The surface we are looking at has a stretch of beta strand in the middle, with the start of the protein chain to one side and a helix to the other. It mixes hydrophobic side chains with several arginines, and it belongs to Peptidase M20 from unclassified candidate division NC10, possibly one domain of it. The binder that covers it is a nanobody.

Here is the target: MSRESYMTLLRTADPRIAELLDQGFEFVTNAFRSGQAPRGVPARDCDQMAARLRREGWEVELAPAYDERGKALPQMASLWRRPSA

And here is the starting nanobody: DVQLVESGGGLVQPGGSLRLSCAASGRTSSTVAMGWFRQAPGKEREFIGAINWFFGDTYYAVSEKGRFTISRDNSKNTLYLQMNSLRPEDTAVYYCAAARALFGITSPADYDYWGQGTLVTVSS

Backbone model:
Amino acid sequence: MSRESYMTLLRTADPRIAELLDQGFEFVTNAFRSGQAPRGVPARDCDQMAARLRREGWEVELAPAYDERGKALPQMASLWRRPSA
Amino acid sequence: DVQLVESGGGLVQPGGSLRLSCAASGRTSSTVAMGWFRQAPGKEREFIGAINWFFGDTYYAVSEKGRFTISRDNSKNTLYLQMNSLRPEDTAVYYCAAARALFGITSPADYDYWGQGTLVTVSS
Repeated sequence: MSRESYMTLLRTADPRIAELLDQGFEFVTNAFRSGQAPRGVPARDCDQMAARLRREGWEVELAPAYDERGKALPQMASLWRRPSA
Repeated sequence: DVQLVESGGGLVQPGGSLRLSCAASGRTSSTVAMGWFRQAPGKEREFIGAINWFFGDTYYAVSEKGRFTISRDNSKNTLYLQMNSLRPEDTAVYYCAAARALFGITSPADYDYWGQGTLVTVSS
């Protein structure tokens, strides 16, 4: 699935994501919510990523995550950014 | 707004080693992943491997046979590809790529910025 097709799917699946897209946020990645990563997997949680992006001068928002079929991934969040004004 | 410049390509004998470099400049803070691809004559660009710029995790193509290593130097915004035990079938133009998003990492379409490439020729 292409990135463009996935963005179209996400816009349709979740009005919060549609709002983020309309506000000029761009998708960064899906990441595990704090404490939800499987044991033994290196920690790559959404809070760590958001904090790092904010230190680099980005506005960052979290939204629900969905797979490529539009099924919700409740253990994860999608990460969205735009340049700070 | 990210510029990528590959270097280090050239002619090398079978069994030899070569280290490629990719210097990144511009708005590099927007980059969340960087990767290496290659394109042999008459073939499509083939994924070699990538690195997550946040956590330093590396990913290699399934066909990768432990011969190639990706590393980085954060102080220089430079990505490296160490290639060992080179074979004639490794002859290709090698490309560095950078992504603003971690949607996927194995497809050329996952990457937003590309270098011009550096030629590696493996021949007797």

Every structure and binding outcome here comes from computation, with no experiment behind it. Residues are numbered sequentially along each chain, without an antibody scheme. Each trial mutates the best design so far, which we call the template.

Trial 1 is F103->L, in CDR3, where the phenylalanine rests against the target's M1, S2, R3 and Y6. With this mutation, predicted affinity falls sharply. The binder has no reliable placement, which suggests that leucine cannot replace a broad aromatic ring here.

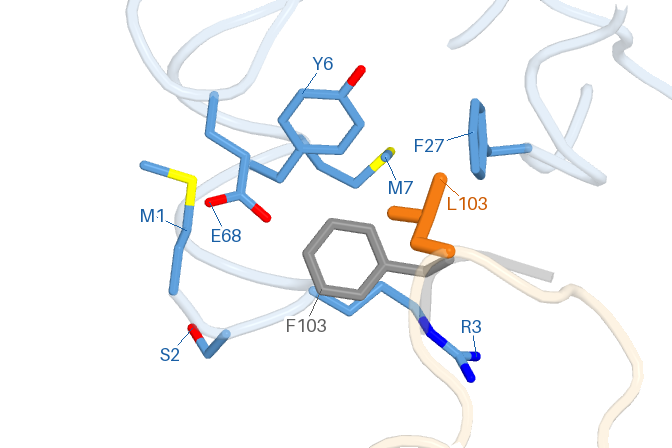
F103->L on the template's pose, with the old side chain gray, the new one orange, and target residues including M1, R3 and Y6 blue. Here and below, any dashes link polar atoms that lie close in one sampled model; the text counts only contacts that most of the models share.

Trial 2, F54->Q, takes us to CDR2. This ring lies against M49, R52 and L53 of the target helix, and its backbone hydrogen-bonds to R52. With glutamine, computed binding comes out far weaker than for the template. No convincing complex forms, perhaps because an amide suits this greasy patch poorly.

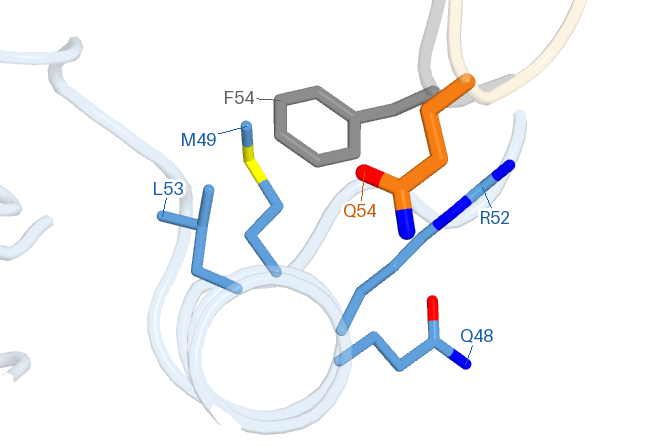
F54->Q on the template's pose, beside target M49, R52 and L53.

Trial 3 is A101->N/L102->I, in CDR3. The alanine sits against target F27 and V28, while the leucine pairs its backbone with V28 and both touches and hydrogen-bonds to T29. Modelled with the target, this variant seems a much weaker binder. Its position is uncertain, and either mutation might disturb the close fit along the strand.

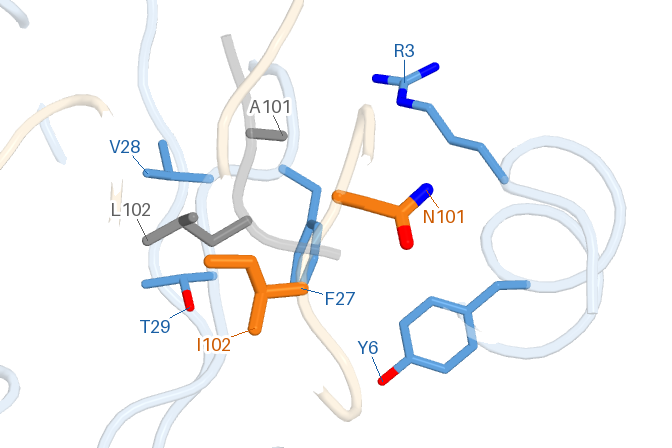
A101->N/L102->I beside target F27, V28 and T29.

Trial 4, F54->S, returns to the ring on the target helix. Here serine greatly lowers predicted binding. The binder finds no clear seat, plausibly because a small polar group leaves target M49 and L53 uncovered.

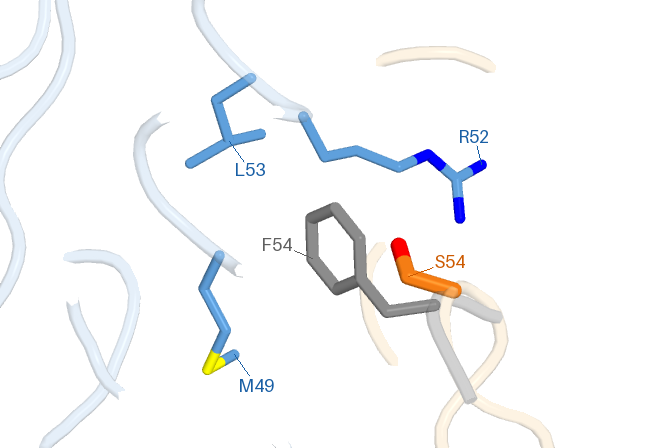
F54->S beside target M49, R52 and L53.

Trial 5 is S30->P/A101->M. The CDR1 serine touches target W58 and hydrogen-bonds through its backbone to R81, and the alanine faces the strand. With the pair, expected affinity drops steeply, and no dependable arrangement emerges. Proline may distort its loop, or methionine may crowd the strand.

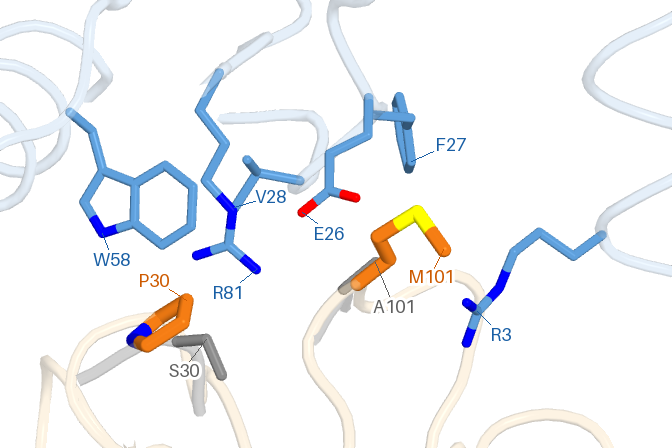
S30->P/A101->M on the template's pose, near target F27, V28, W58 and R81.

Trial 6, L102->T/F103->M, changes both the strand-pairing residue and the ring beside target Y6. Modelled binding comes out far below the template's. The docking is unresolved; losing the ring would fit trial 1, though threonine may contribute.

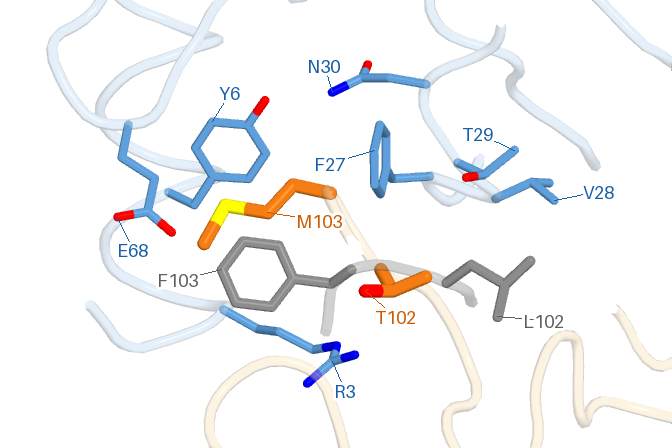
L102->T/F103->M near target R3, Y6, V28 and T29.

Trial 7 is W53->T/D57->A, in CDR2. The tryptophan only grazes target R52, and the aspartate forms a salt bridge with target R44. In the modelled complex, this variant appears to bind more strongly. The threonine makes a backbone hydrogen bond to R52, while the alanine hardly reaches R44. Shedding bulk may let the loop settle, but we cannot credit either mutation alone. Both enter the template.

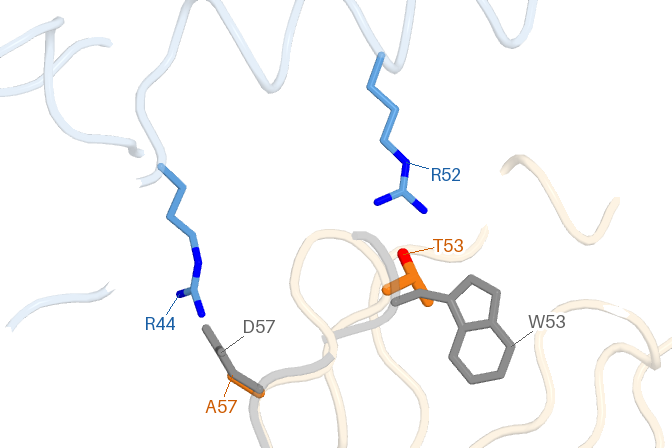
W53->T/D57->A beside target R44 and R52.

Trial 8, D112->R, reverses the charge of a CDR3 residue that forms a salt bridge with target R3. Here the mutation lowers predicted binding. The new arginine holds no lasting contact, presumably because two positive groups now replace an attractive pair.

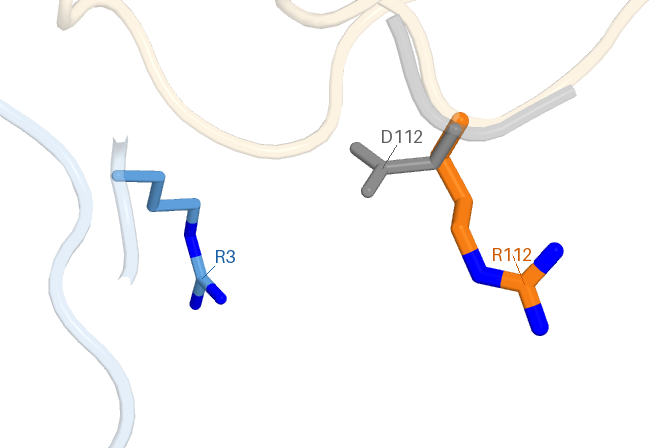
D112->R beside target R3.

Trial 9 is R100->W. This CDR3 arginine pairs with target E26 and makes a backbone hydrogen bond to target R81, whose like charge is close by. With tryptophan, computed affinity plunges. The model cannot place the binder with confidence, and the lost salt bridge and added bulk are both plausible causes.

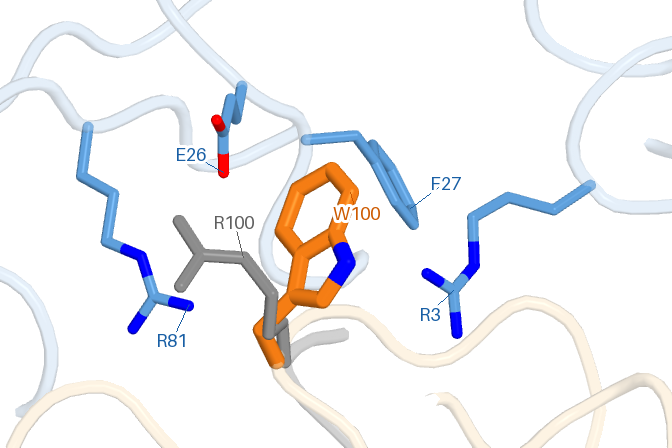
R100->W on the template's pose, near target E26 and R81.

Trial 10 is L102->R/F103->S. The leucine's backbone bonds to target V28 and T29, and the ring covers the target's first residues and, in this template, E68. Predicted binding comes out far weaker than for the template. There is no settled complex, probably because two neighbouring hydrophobic residues turn polar at once.

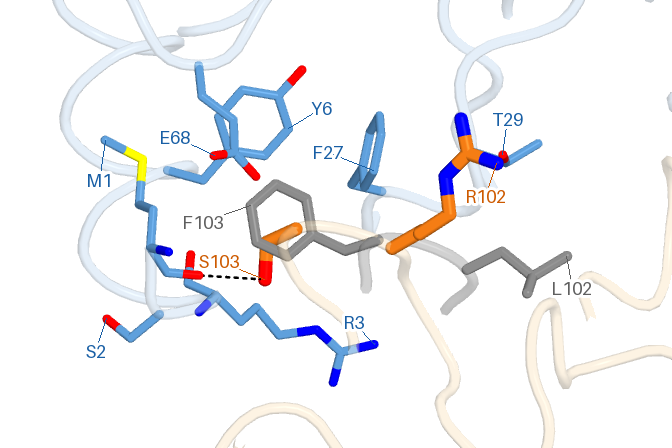
L102->R/F103->S near target R3, Y6, T29 and E68.

Trial 11, T31->V, swaps a hydroxyl for a methyl at a CDR1 position with no persistent target contact. The modelled variant looks like a stronger binder. Valine makes no steady contact either, so the contacts do not explain the gain. It joins the template.

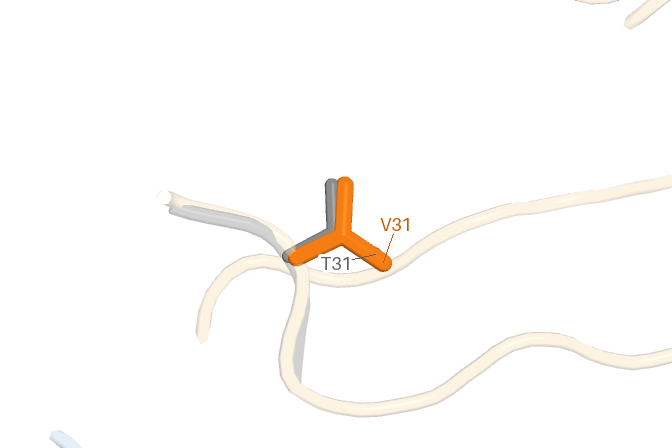
T31->V, with no target residue near enough to draw.

Trial 12 is V32->H/L102->I. The CDR1 valine brushes target V28 and R81, and the leucine lies along the strand. Here the pair sharply lowers expected binding, leaving the binder's position in doubt. Isoleucine also appears in trial 3, but never alone, so crowding by histidine remains just as possible an explanation.

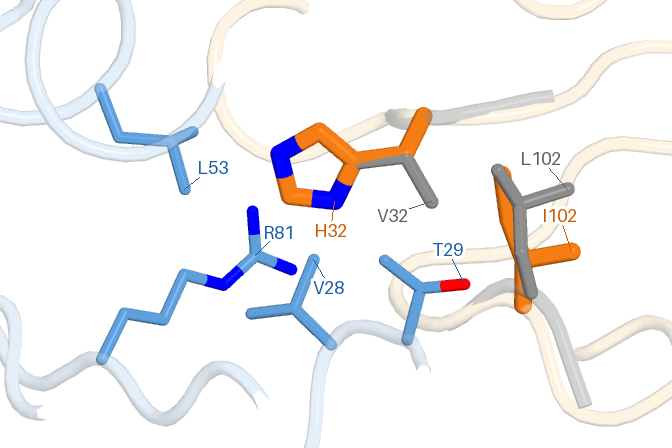
V32->H/L102->I on the template's pose, near target V28, T29 and R81.

Trial 13 is F54->V, at a ring that now touches target V28 as well as M49, R52 and L53. With valine, predicted affinity falls. The backbone bond to R52 survives, but only M49 remains as a packing partner, and binder T53 loses its own bond to R52. Valine seems too short to span the patch.

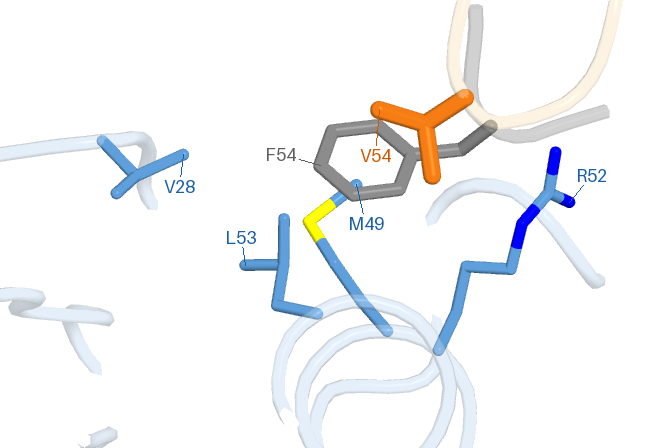
F54->V beside target V28, M49, R52 and L53.

Trial 14, L102->F, enlarges the residue that pairs with target V28 and leans on T29. Computed binding comes out about equal to the template's. Both backbone hydrogen bonds persist, the packing on T29 goes, and binder F103 picks up target F27. The backbone may matter more here than the exact hydrophobic side chain. We keep leucine.

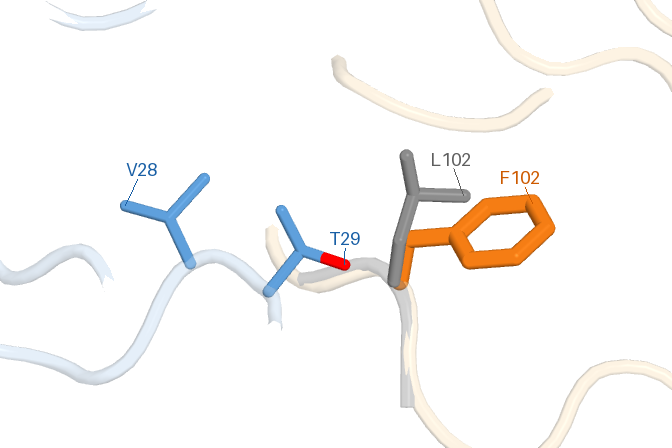
L102->F beside target V28 and T29.

Trial 15 is S30->G/D112->S, altering the serine against target W58 and the aspartate paired with target R3. As modelled, the variant seems a far weaker binder, with no trustworthy orientation. Losing the salt bridge would fit trial 8, and glycine may also loosen CDR1.

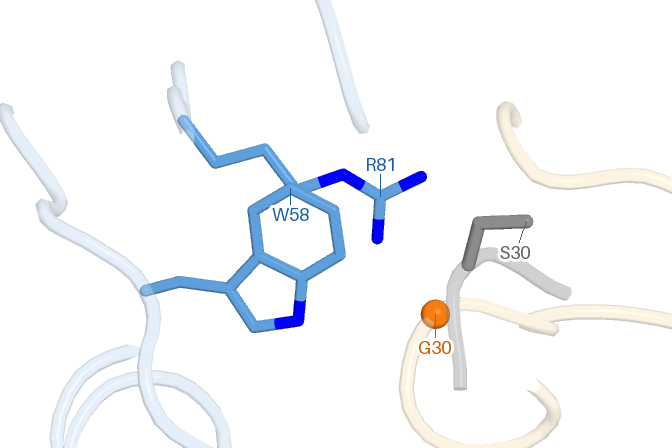
S30->G beside target W58 and R81.

Trial 16, A101->L, changes only the alanine tucked against target R3, F27 and V28. Here leucine greatly lowers predicted binding. It touches the same three residues, so the contacts alone give no explanation. A reasonable guess is that the space fits little more than a methyl group.

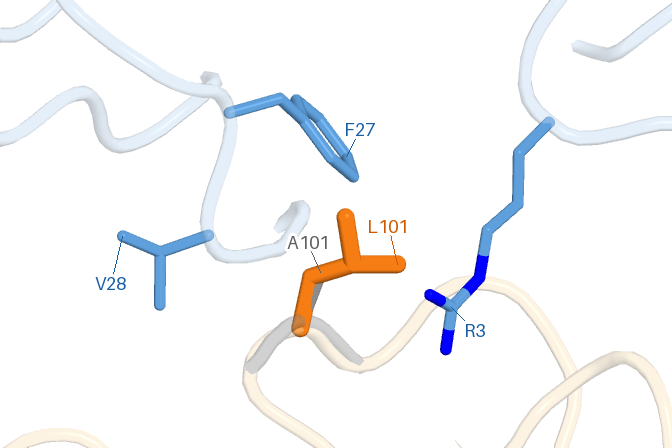
A101->L beside target R3, F27 and V28.

Trial 17 is D110->N, at a CDR3 aspartate with a backbone hydrogen bond to target R3. With asparagine, predicted affinity rises. The new residue packs against target S2 and hydrogen-bonds to the backbone of R3, although binder L102 loses its bond to target T29. A neutral amide, which can donate hydrogen bonds as well as accept them, may suit this stretch of backbone better. The template takes the mutation.

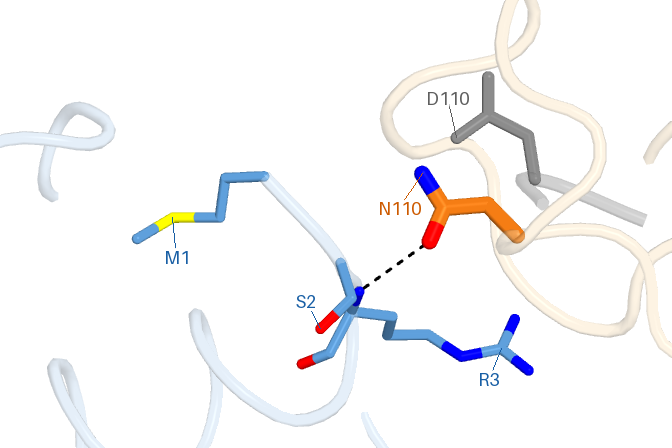
D110->N beside target M1, S2 and R3.

Trial 18 is F55->W/N110->Y. The CDR2 phenylalanine rests on target R44 and M49, and the asparagine holds S2 and R3. Modelled binding comes out weaker than for the template. Tryptophan adds target A43, but tyrosine only skims M1. Binder F103 trades target M1 and S2 for M7, and binder A101 loses target R3. That pattern points toward the tyrosine, without isolating it.

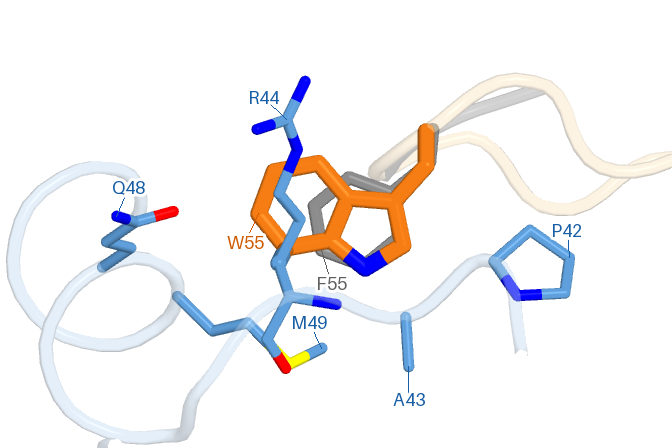
F55->W beside target A43, R44 and M49.

Trial 19, F54->L, again replaces the ring spanning target V28, M49, R52 and L53. In the modelled complex, the variant seems about as good a binder as the template. Leucine keeps the backbone bond to R52 but loses the ring's packing, and binder N110 slips off target S2. Binder R100 now lies near the charge of target R3 instead of R81. These contacts do not explain the tie, though leucine may supply enough hydrophobic bulk. The template keeps phenylalanine.

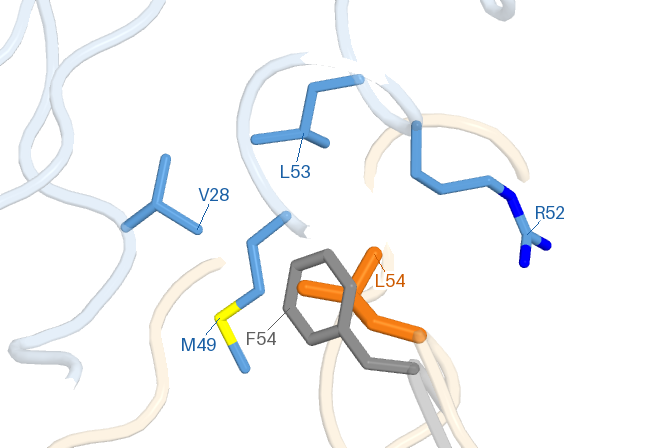
F54->L beside target V28, M49, R52 and L53.

The best design, then, is the one from trial 17, carrying T31->V/W53->T/D57->A/D110->N. Its interface is confidently modelled, and its predicted binding is far stronger than that of the start.

Here is its sequence: DVQLVESGGGLVQPGGSLRLSCAASGRTSSVVAMGWFRQAPGKEREFIGAINTFFGATYYAVSEKGRFTISRDNSKNTLYLQMNSLRPEDTAVYYCAAARALFGITSPANYDYWGQGTLVTVSS

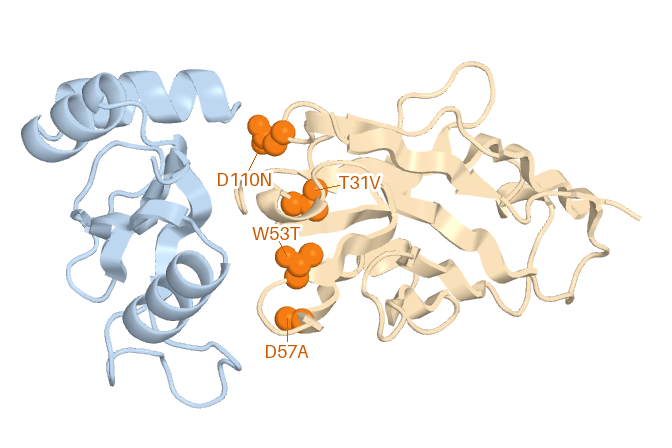
The whole final complex, with the target pale blue, the binder pale orange and the side chains that differ from the start as orange spheres.

So what does this target want from a binder? In CDR3, the predictions favor a small A101 against the strand, a leucine or phenylalanine at 102 pairing its backbone with target V28, and an aromatic F103 over the target's first residues. Around these they favor two salt bridges, binder R100 to target E26 and binder D112 to target R3, and a neutral amide at binder position 110.

In CDR2, they favor phenylalanine or leucine at 54, with F55 alongside on the target helix, and threonine at 53 together with alanine at 57. In CDR1, the preferred design keeps S30 against target W58 and has valine at 31, for reasons the contacts leave open.

What the predictions advise against in the binder is a polar or short side chain at 54, extra bulk at 101, losing the ring at 103, and giving up the charges at 100 and 112.